# Minibinder substitutions against ribosome hibernation promoting factor

The target is ribosome hibernation promoting factor from a Planctomycetota bacterium.

Target sequence: MIVTFTPLLDRGLAVVGEEAPIMVDIHISGVHFQVSEKIKTHIHEKLGSLSRFHTGLKTLHVTIHEAEKFGYRVDVDMHLPHGKHVVAHDNEETVYSAIDMVSDKCAAQLRKIHEREIDSHRHAAVIR

Starting binder sequence: MRLRMTAEDRELYERYAAALRRQAEEFRRAAENGEPDDPDLEIQFASLVRQFAEFLLEIARRQ

Computed backbone of the complex, before any changes:
Amino acid sequence: MIVTFTPLLDRGLAVVGEEAPIMVDIHISGVHFQVSEKIKTHIHEKLGSLSRFHTGLKTLHVTIHEAEKFGYRVDVDMHLPHGKHVVAHDNEETVYSAIDMVSDKCAAQLRKIHEREIDSHRHAAVIR
Amino acid sequence: MRLRMTAEDRELYERYAAALRRQAEEFRRAAENGEPDDPDLEIQFASLVRQFAEFLLEIARRQ
């Protein structure tokens, strides 16, 4: 029994074959702003699991730029089923803070949409 | 005071002043604690300083 020797290929295959949570596909753009790998990592950490609030969320687009009057603005466009788009934005003194705050807004909007969809099913069943 | 500022201008001025003071203190504290530099935060701070300078120049032009 060879338990202590896991070749890199076996470890790599185990990682590839392991069931991972379905993460949101995130597209990131900077407008006159270079998006570093550290900022991309922060975006994935904060926004990557938003589908837990609405399982129909597959893709989102993040745009980062200097705000018109103060600091930085982050815009998020959430792509939901049936061509629905839900947007949120936040403006803060740093890009990191704007990502944190817009993530909370996105979560709140997704929860509201999910609750409305549940209520719509209940009302349609009752009325009919 | 010789500089005329609307209520909106004063609110924005205070927002800049608070943010710059907070970030400058954070950089000072990080340096004292030997924390590594964060180039993203440095660039963002420099841009905020530039934004504030542009804001002040615009107010001066309106006088």

All structures and effects described here are predictions from a structural model and have not been verified by experiment.

## Step 1: L48M

L48M on the binder sends predicted binding sharply down from the starting sequence. L48, in helix 2, packs against target F70. Methionine keeps that contact and reaches target E93, while binder Q23 loses its hydrogen bond to E93 and binder Q51 gains contacts with target E66 and A67. The longer side chain may crowd its neighbours.

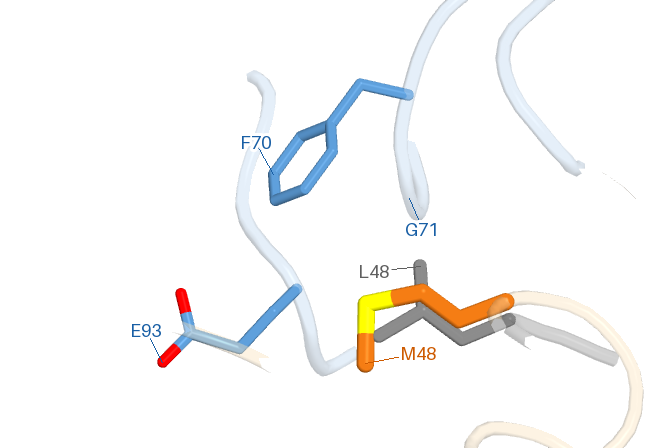
L48M near target F70, G71 and E93, with the old side chain in gray, the new one in orange and target residues in blue. Here and below, any dashes link polar atoms that lie close in one sampled model; a bond that most other predictions lack is treated as absent in the text.

## Step 2: L48D

The L48D variant's predicted affinity for the target decreases greatly. The binder adopts a different pose, in which D48 has left target F70 and only grazes target V87 and Q109. A carboxylate is probably a poor match for an aromatic ring with an acidic residue nearby.

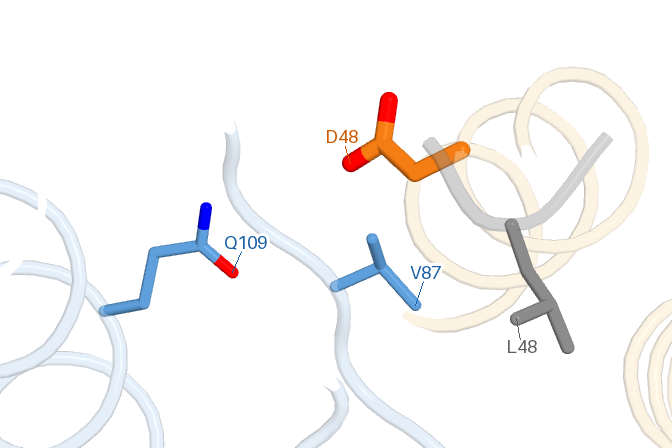
L48D near target V87 and Q109, with the old binder overlaid on the new pose.

## Step 3: R22P

With R22P in place, modelled binding falls. R22, in helix 1, forms a salt bridge with target E93. Proline makes no lasting contact, and binder Q23 also loses its hydrogen bond to E93. Besides removing the charge, proline may distort the helix.

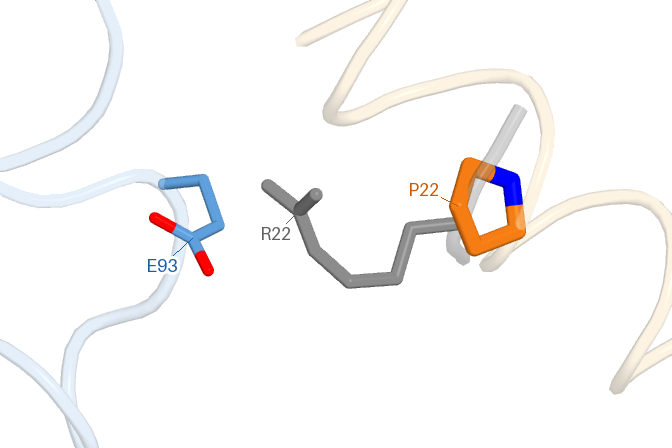
R22P shown with target E93.

## Step 4: Q23F

The Q23F variant, modelled in complex with the target, appears to be a stronger binder and becomes the parent sequence. In helix 1, a hydrogen bond to target E93 gives way to packing against both E93 and T94. The ring probably gains more by covering this loop than glutamine did through one polar contact. Binder L12 also picks up target K69, and binder Q51 adds hydrogen bonds to target E66 and the A67 backbone.

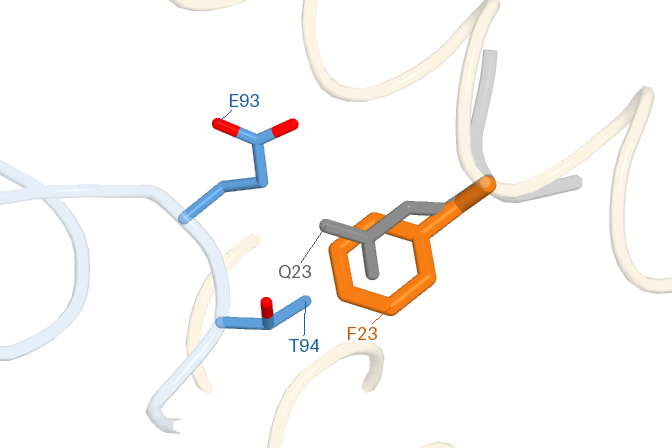
Q23F shown with target E93 and T94.

## Step 5: L48M

As a variant of the new parent sequence, L48M is predicted to be a much weaker binder. Methionine again touches target E93 as well as F70, and this time binder R15 loses a hydrogen bond to target N91. The extra reach does not seem to make for a better fit.

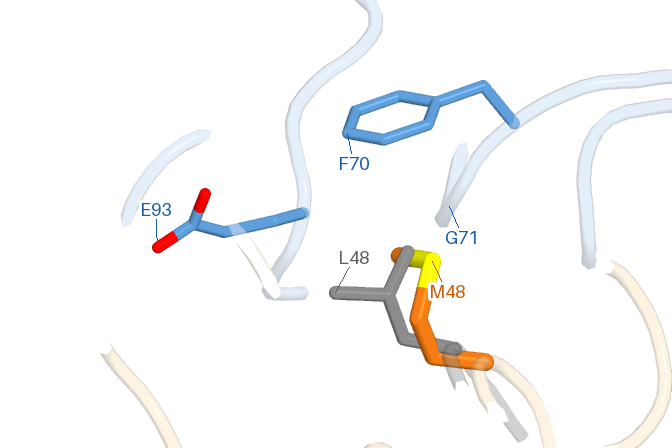
L48M shown with target F70, G71 and E93.

## Step 6: Y16F

Y16F leaves predicted binding flat relative to the parent sequence, which keeps Y16. This helix 1 tyrosine packs on target F70 and hydrogen-bonds to the backbone of target K69. Phenylalanine retains only the packing, suggesting that the ring matters more than the hydroxyl.

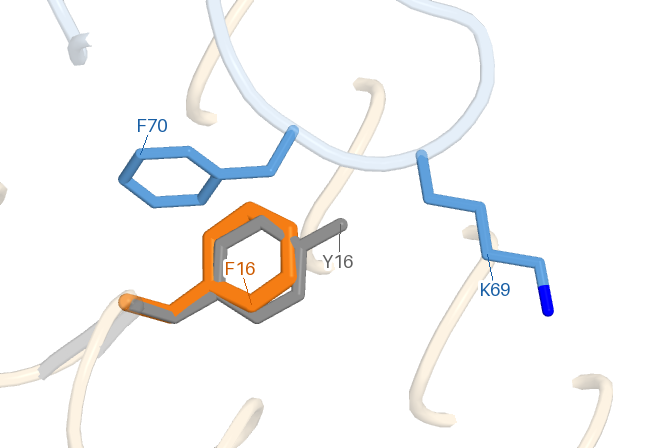
Y16F shown with target K69 and F70.

## Step 7: F23P

The F23P variant's computed affinity decreases steeply. The packing on target E93 and T94 disappears, and binder R15 loses a hydrogen bond to target N91. Proline cannot cover the same surface and, lacking a backbone NH, probably disturbs helix 1 as well.

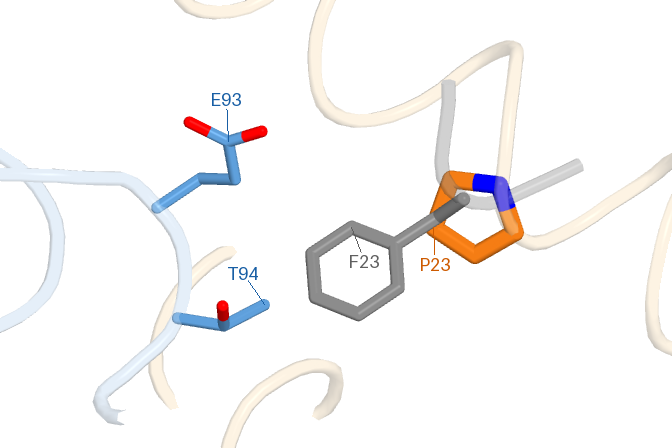
F23P shown with target E93 and T94.

## Step 8: R22H

With R22H in place, predicted binding falls. Histidine loses the salt bridge to target E93 and forms nothing stable in its place. It is shorter than arginine and mostly neutral, but kinder to a helix than proline, so the two substitutions together point to the charge pair as useful in itself.

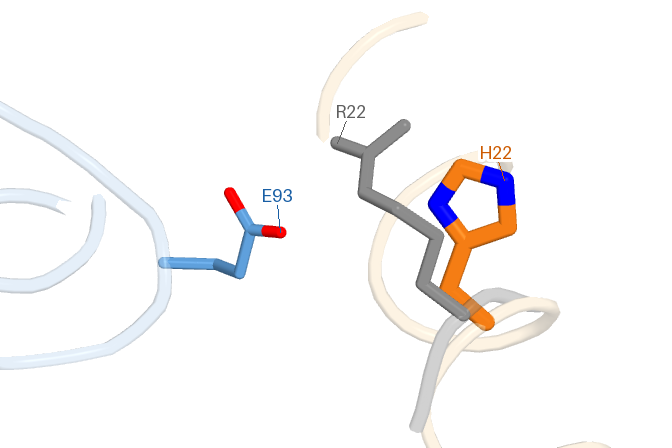
R22H shown with target E93.

## Step 9: Y16H

Modelled with the target, the Y16H variant looks like a weaker binder. Histidine keeps both the hydrogen bond to the target K69 backbone and the packing on F70, but binder L12 loses its own contact with F70. Since phenylalanine is tolerated here, the smaller, more polar ring probably gives less support to the hydrophobic cluster around F70.

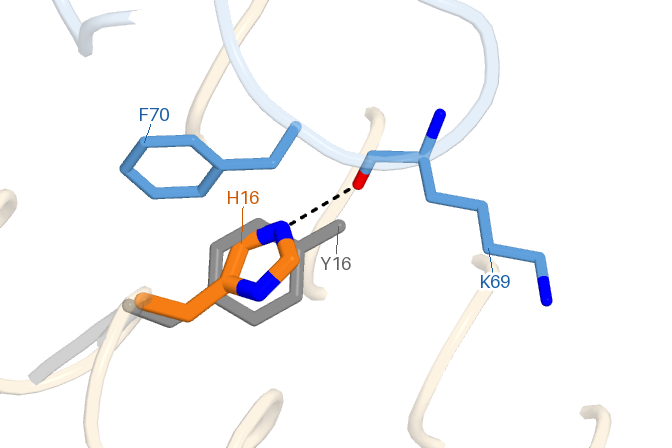
Y16H shown with target K69 and F70.

## Step 10: Q51L

As a variant of the parent sequence, Q51L is expected to bind more weakly. Q51, in helix 2, hydrogen-bonds to target E66 and the backbones of A67 and G71, and packs on F70. Leucine merely brushes the loop from target E68 to G71. The exposed backbone there seems to need a polar partner.

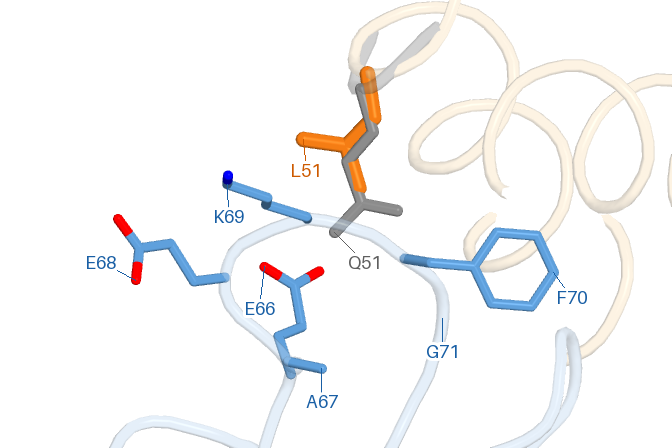
Q51L shown with target residues E66 through G71.

## Step 11: A19S

A19S takes predicted binding far below that of the parent sequence. A19, in helix 1, packs between target F70 and E93. Serine keeps both contacts and adds a hydrogen bond to E93, but binder F23 loses its packing on E93 and binder R15 loses a hydrogen bond to target N91. A hydroxyl in this snug spot may be costly to bury and may displace its neighbours.

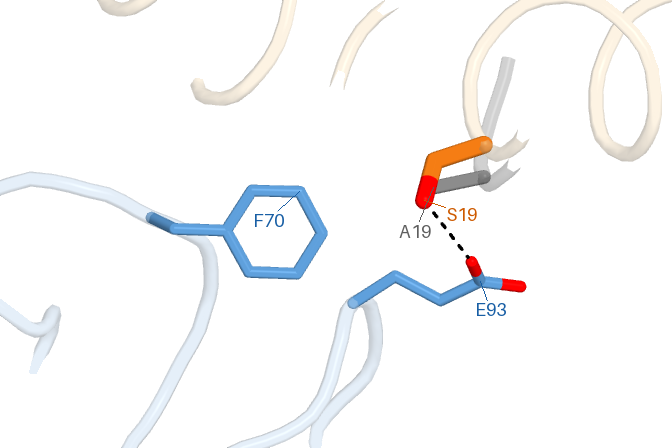
A19S shown with target F70 and E93.

## Step 12: L48V

The L48V variant's predicted affinity is maintained, and the parent sequence keeps L48. Valine packs on target E93 instead of F70. Binder S47 gains packing on target Y72, while binder R15 loses a hydrogen bond to target N91. Position 48 seems to accept a smaller branched hydrophobic residue, even without the F70 contact.

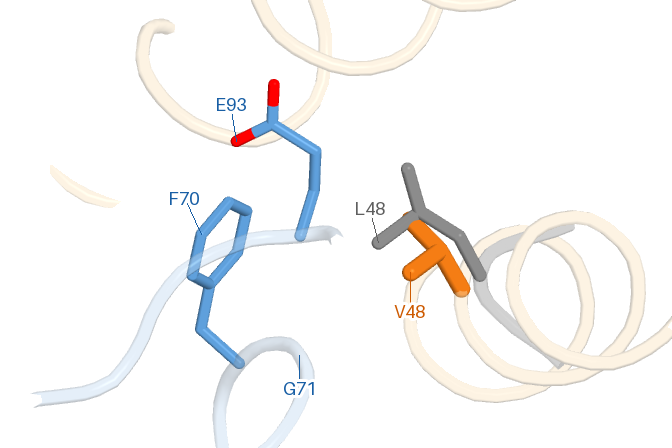
L48V shown with target F70, G71 and E93.

## Step 13: L41N

With L41N in place, modelled binding falls sharply. L41, early in helix 2, packs on target T94 and Y96, whereas asparagine holds no contact. Binder R15 also loses its hydrogen bonds to target N91, and binder F23 its packing on target E93. These wider losses suggest that the leucine helps seat the whole binder.

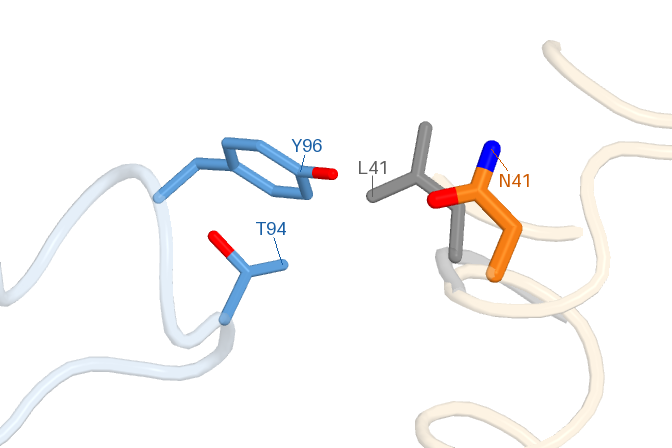
L41N shown with target T94 and Y96.

## Step 14: R50E

The R50E variant seems no different as a binder in the model, and it is not carried forward. R50, in helix 2, forms a salt bridge with target E66, and glutamate has no steady partner. Because even reversing the charge is tolerated, this bridge probably contributes little.

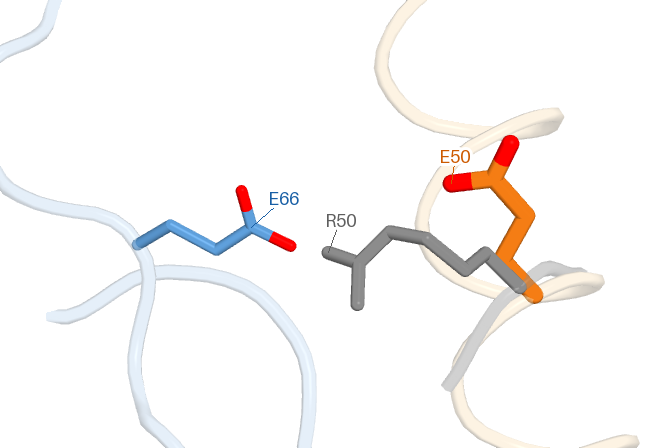
R50E shown with target E66.

## Step 15: S47R

S47R is predicted to be a stronger binder than the parent sequence and replaces it. In helix 2, serine offers only a hydrogen bond to target E66. Arginine forms a salt bridge with E66, packs on E66 and Y72, and hydrogen-bonds to the backbones of A67 and G71. Its length and several donors appear to suit this mix of acidic, aromatic and backbone groups.

Binder R50 and Q51 give up their bonds to E66, and L12 leaves target K69. In exchange, binder D38 bonds to target Y96, L48 packs on target E93, and Q51 bonds to the target E68 backbone.

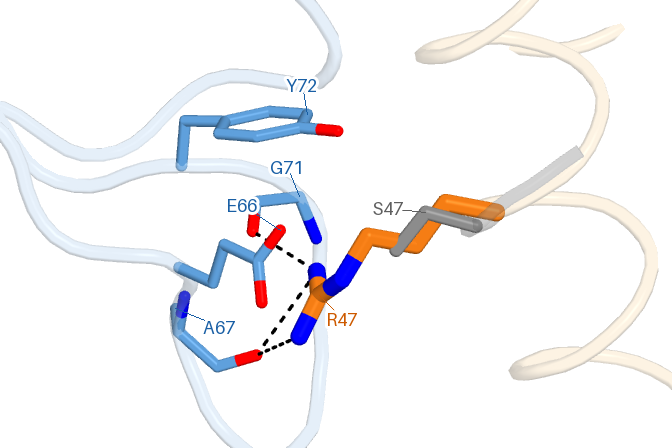
S47R shown with target E66, A67, G71 and Y72.

## Step 16: A7P

A7P leaves computed binding flat, and the parent sequence keeps A7. Neither residue makes a steady contact with the target. The position lies near the start of helix 1, where proline is usually easier to accommodate than in mid-helix.

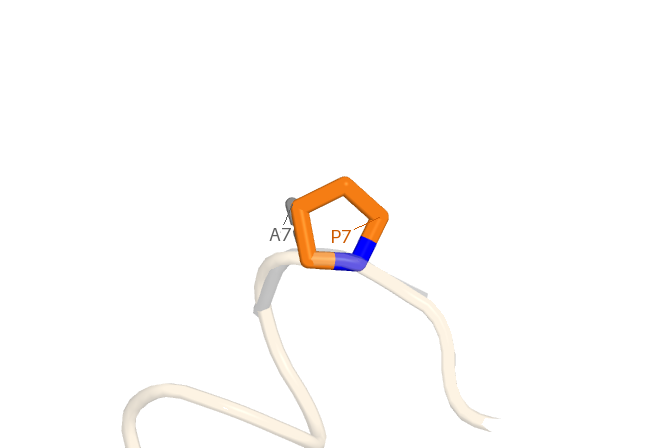
A7P, with no target residue close enough to be drawn.

## Step 17: L48M

The L48M variant's predicted affinity decreases relative to the parent sequence, which now carries Q23F/S47R. Leucine and methionine both pack on target F70 and E93, but with methionine, binder L41 loses its contact with target Y96. The contacts at position 48 do not explain the drop, though methionine has now scored lower in every background tried.

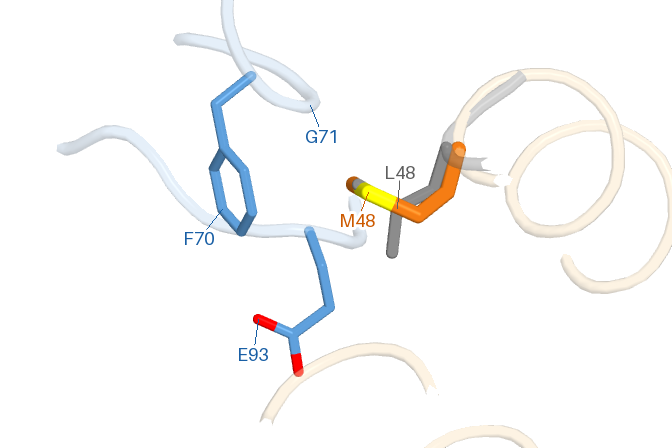
L48M shown with target F70, G71 and E93.

## Step 18: Y16F

With Y16F in place, predicted binding stays level, and the parent sequence is unchanged. As in step 6, the ring remains on target F70 while the hydrogen bond to the target K69 backbone is lost. That bond again looks dispensable.

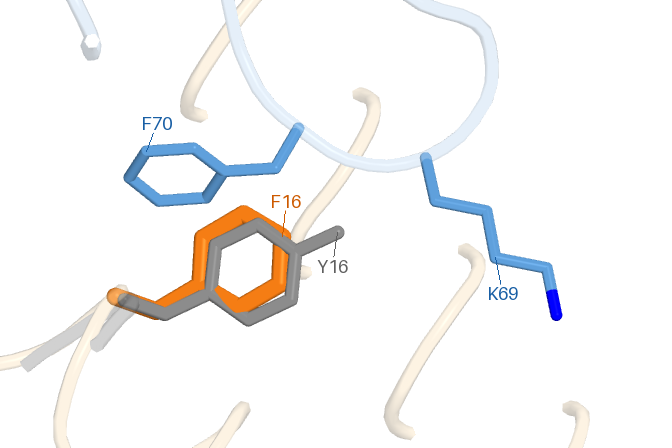
Y16F shown with target K69 and F70.

## Step 19: L41R

Modelled in complex with the target, the L41R variant is seemingly a weaker binder. Arginine still packs on target Y96 but loses T94, and binder D38 loses its hydrogen bond to Y96. Its aliphatic stem may stand in for part of the leucine, but as with asparagine, a polar group seems ill suited to this patch.

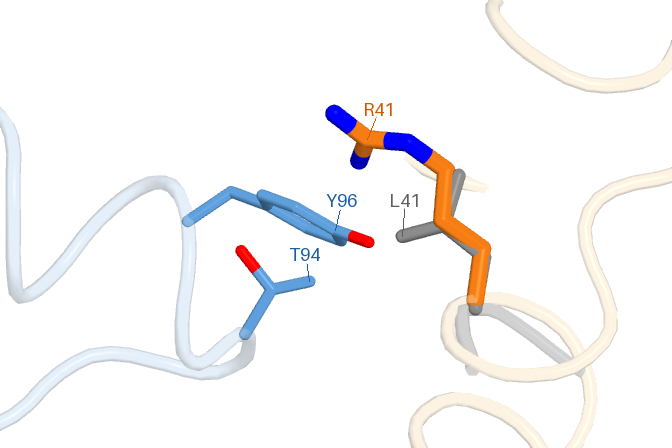
L41R shown with target T94 and Y96.

## Final design

The best design overall is Q23F/S47R. It has a confidently modelled interface and is predicted to bind far better than the starting binder.

Final binder sequence: MRLRMTAEDRELYERYAAALRRFAEEFRRAAENGEPDDPDLEIQFARLVRQFAEFLLEIARRQ

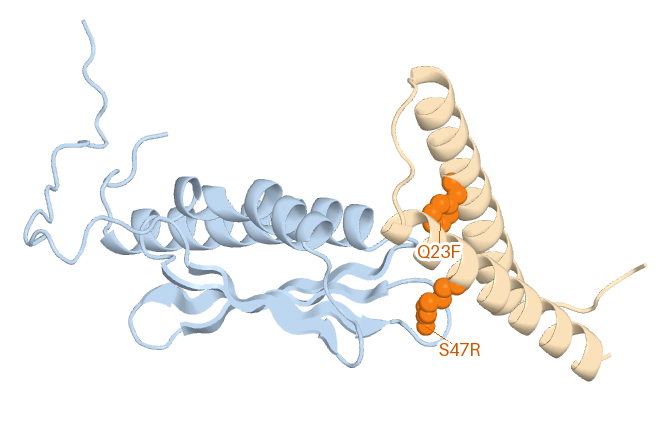
The final complex, with the target in pale blue, the binder in pale orange and the Q23F/S47R side chains as orange spheres.

## What the target wants

The predictions favor a largely hydrophobic cluster around target F70, formed by binder L12, R15, Y16, A19 and L48. Position 16 does well with tyrosine or phenylalanine, position 19 with alanine, and position 48 with leucine or valine. Along target E93 to Y96, they favor arginine at binder position 22 for the salt bridge, phenylalanine at 23 and leucine at 41. Binder D38, D40 and Q44 contact the target's S36 to I39 and T94 to Y96 stretches, but are never varied.

At target E66 and the loop that follows, the predictions favor long hydrogen-bond donors: arginine at binder position 47 and glutamine at 51. The salt bridge from binder R50 and the hydroxyl of Y16 appear optional.

The modelled results argue against methionine or aspartate at binder position 48, polar residues at 19 or 41, histidine at 16 or 22, leucine at 51, and proline at 22 or 23. An added contact is not enough by itself, since A19S and L48M can each gain one while neighbouring residues lose theirs.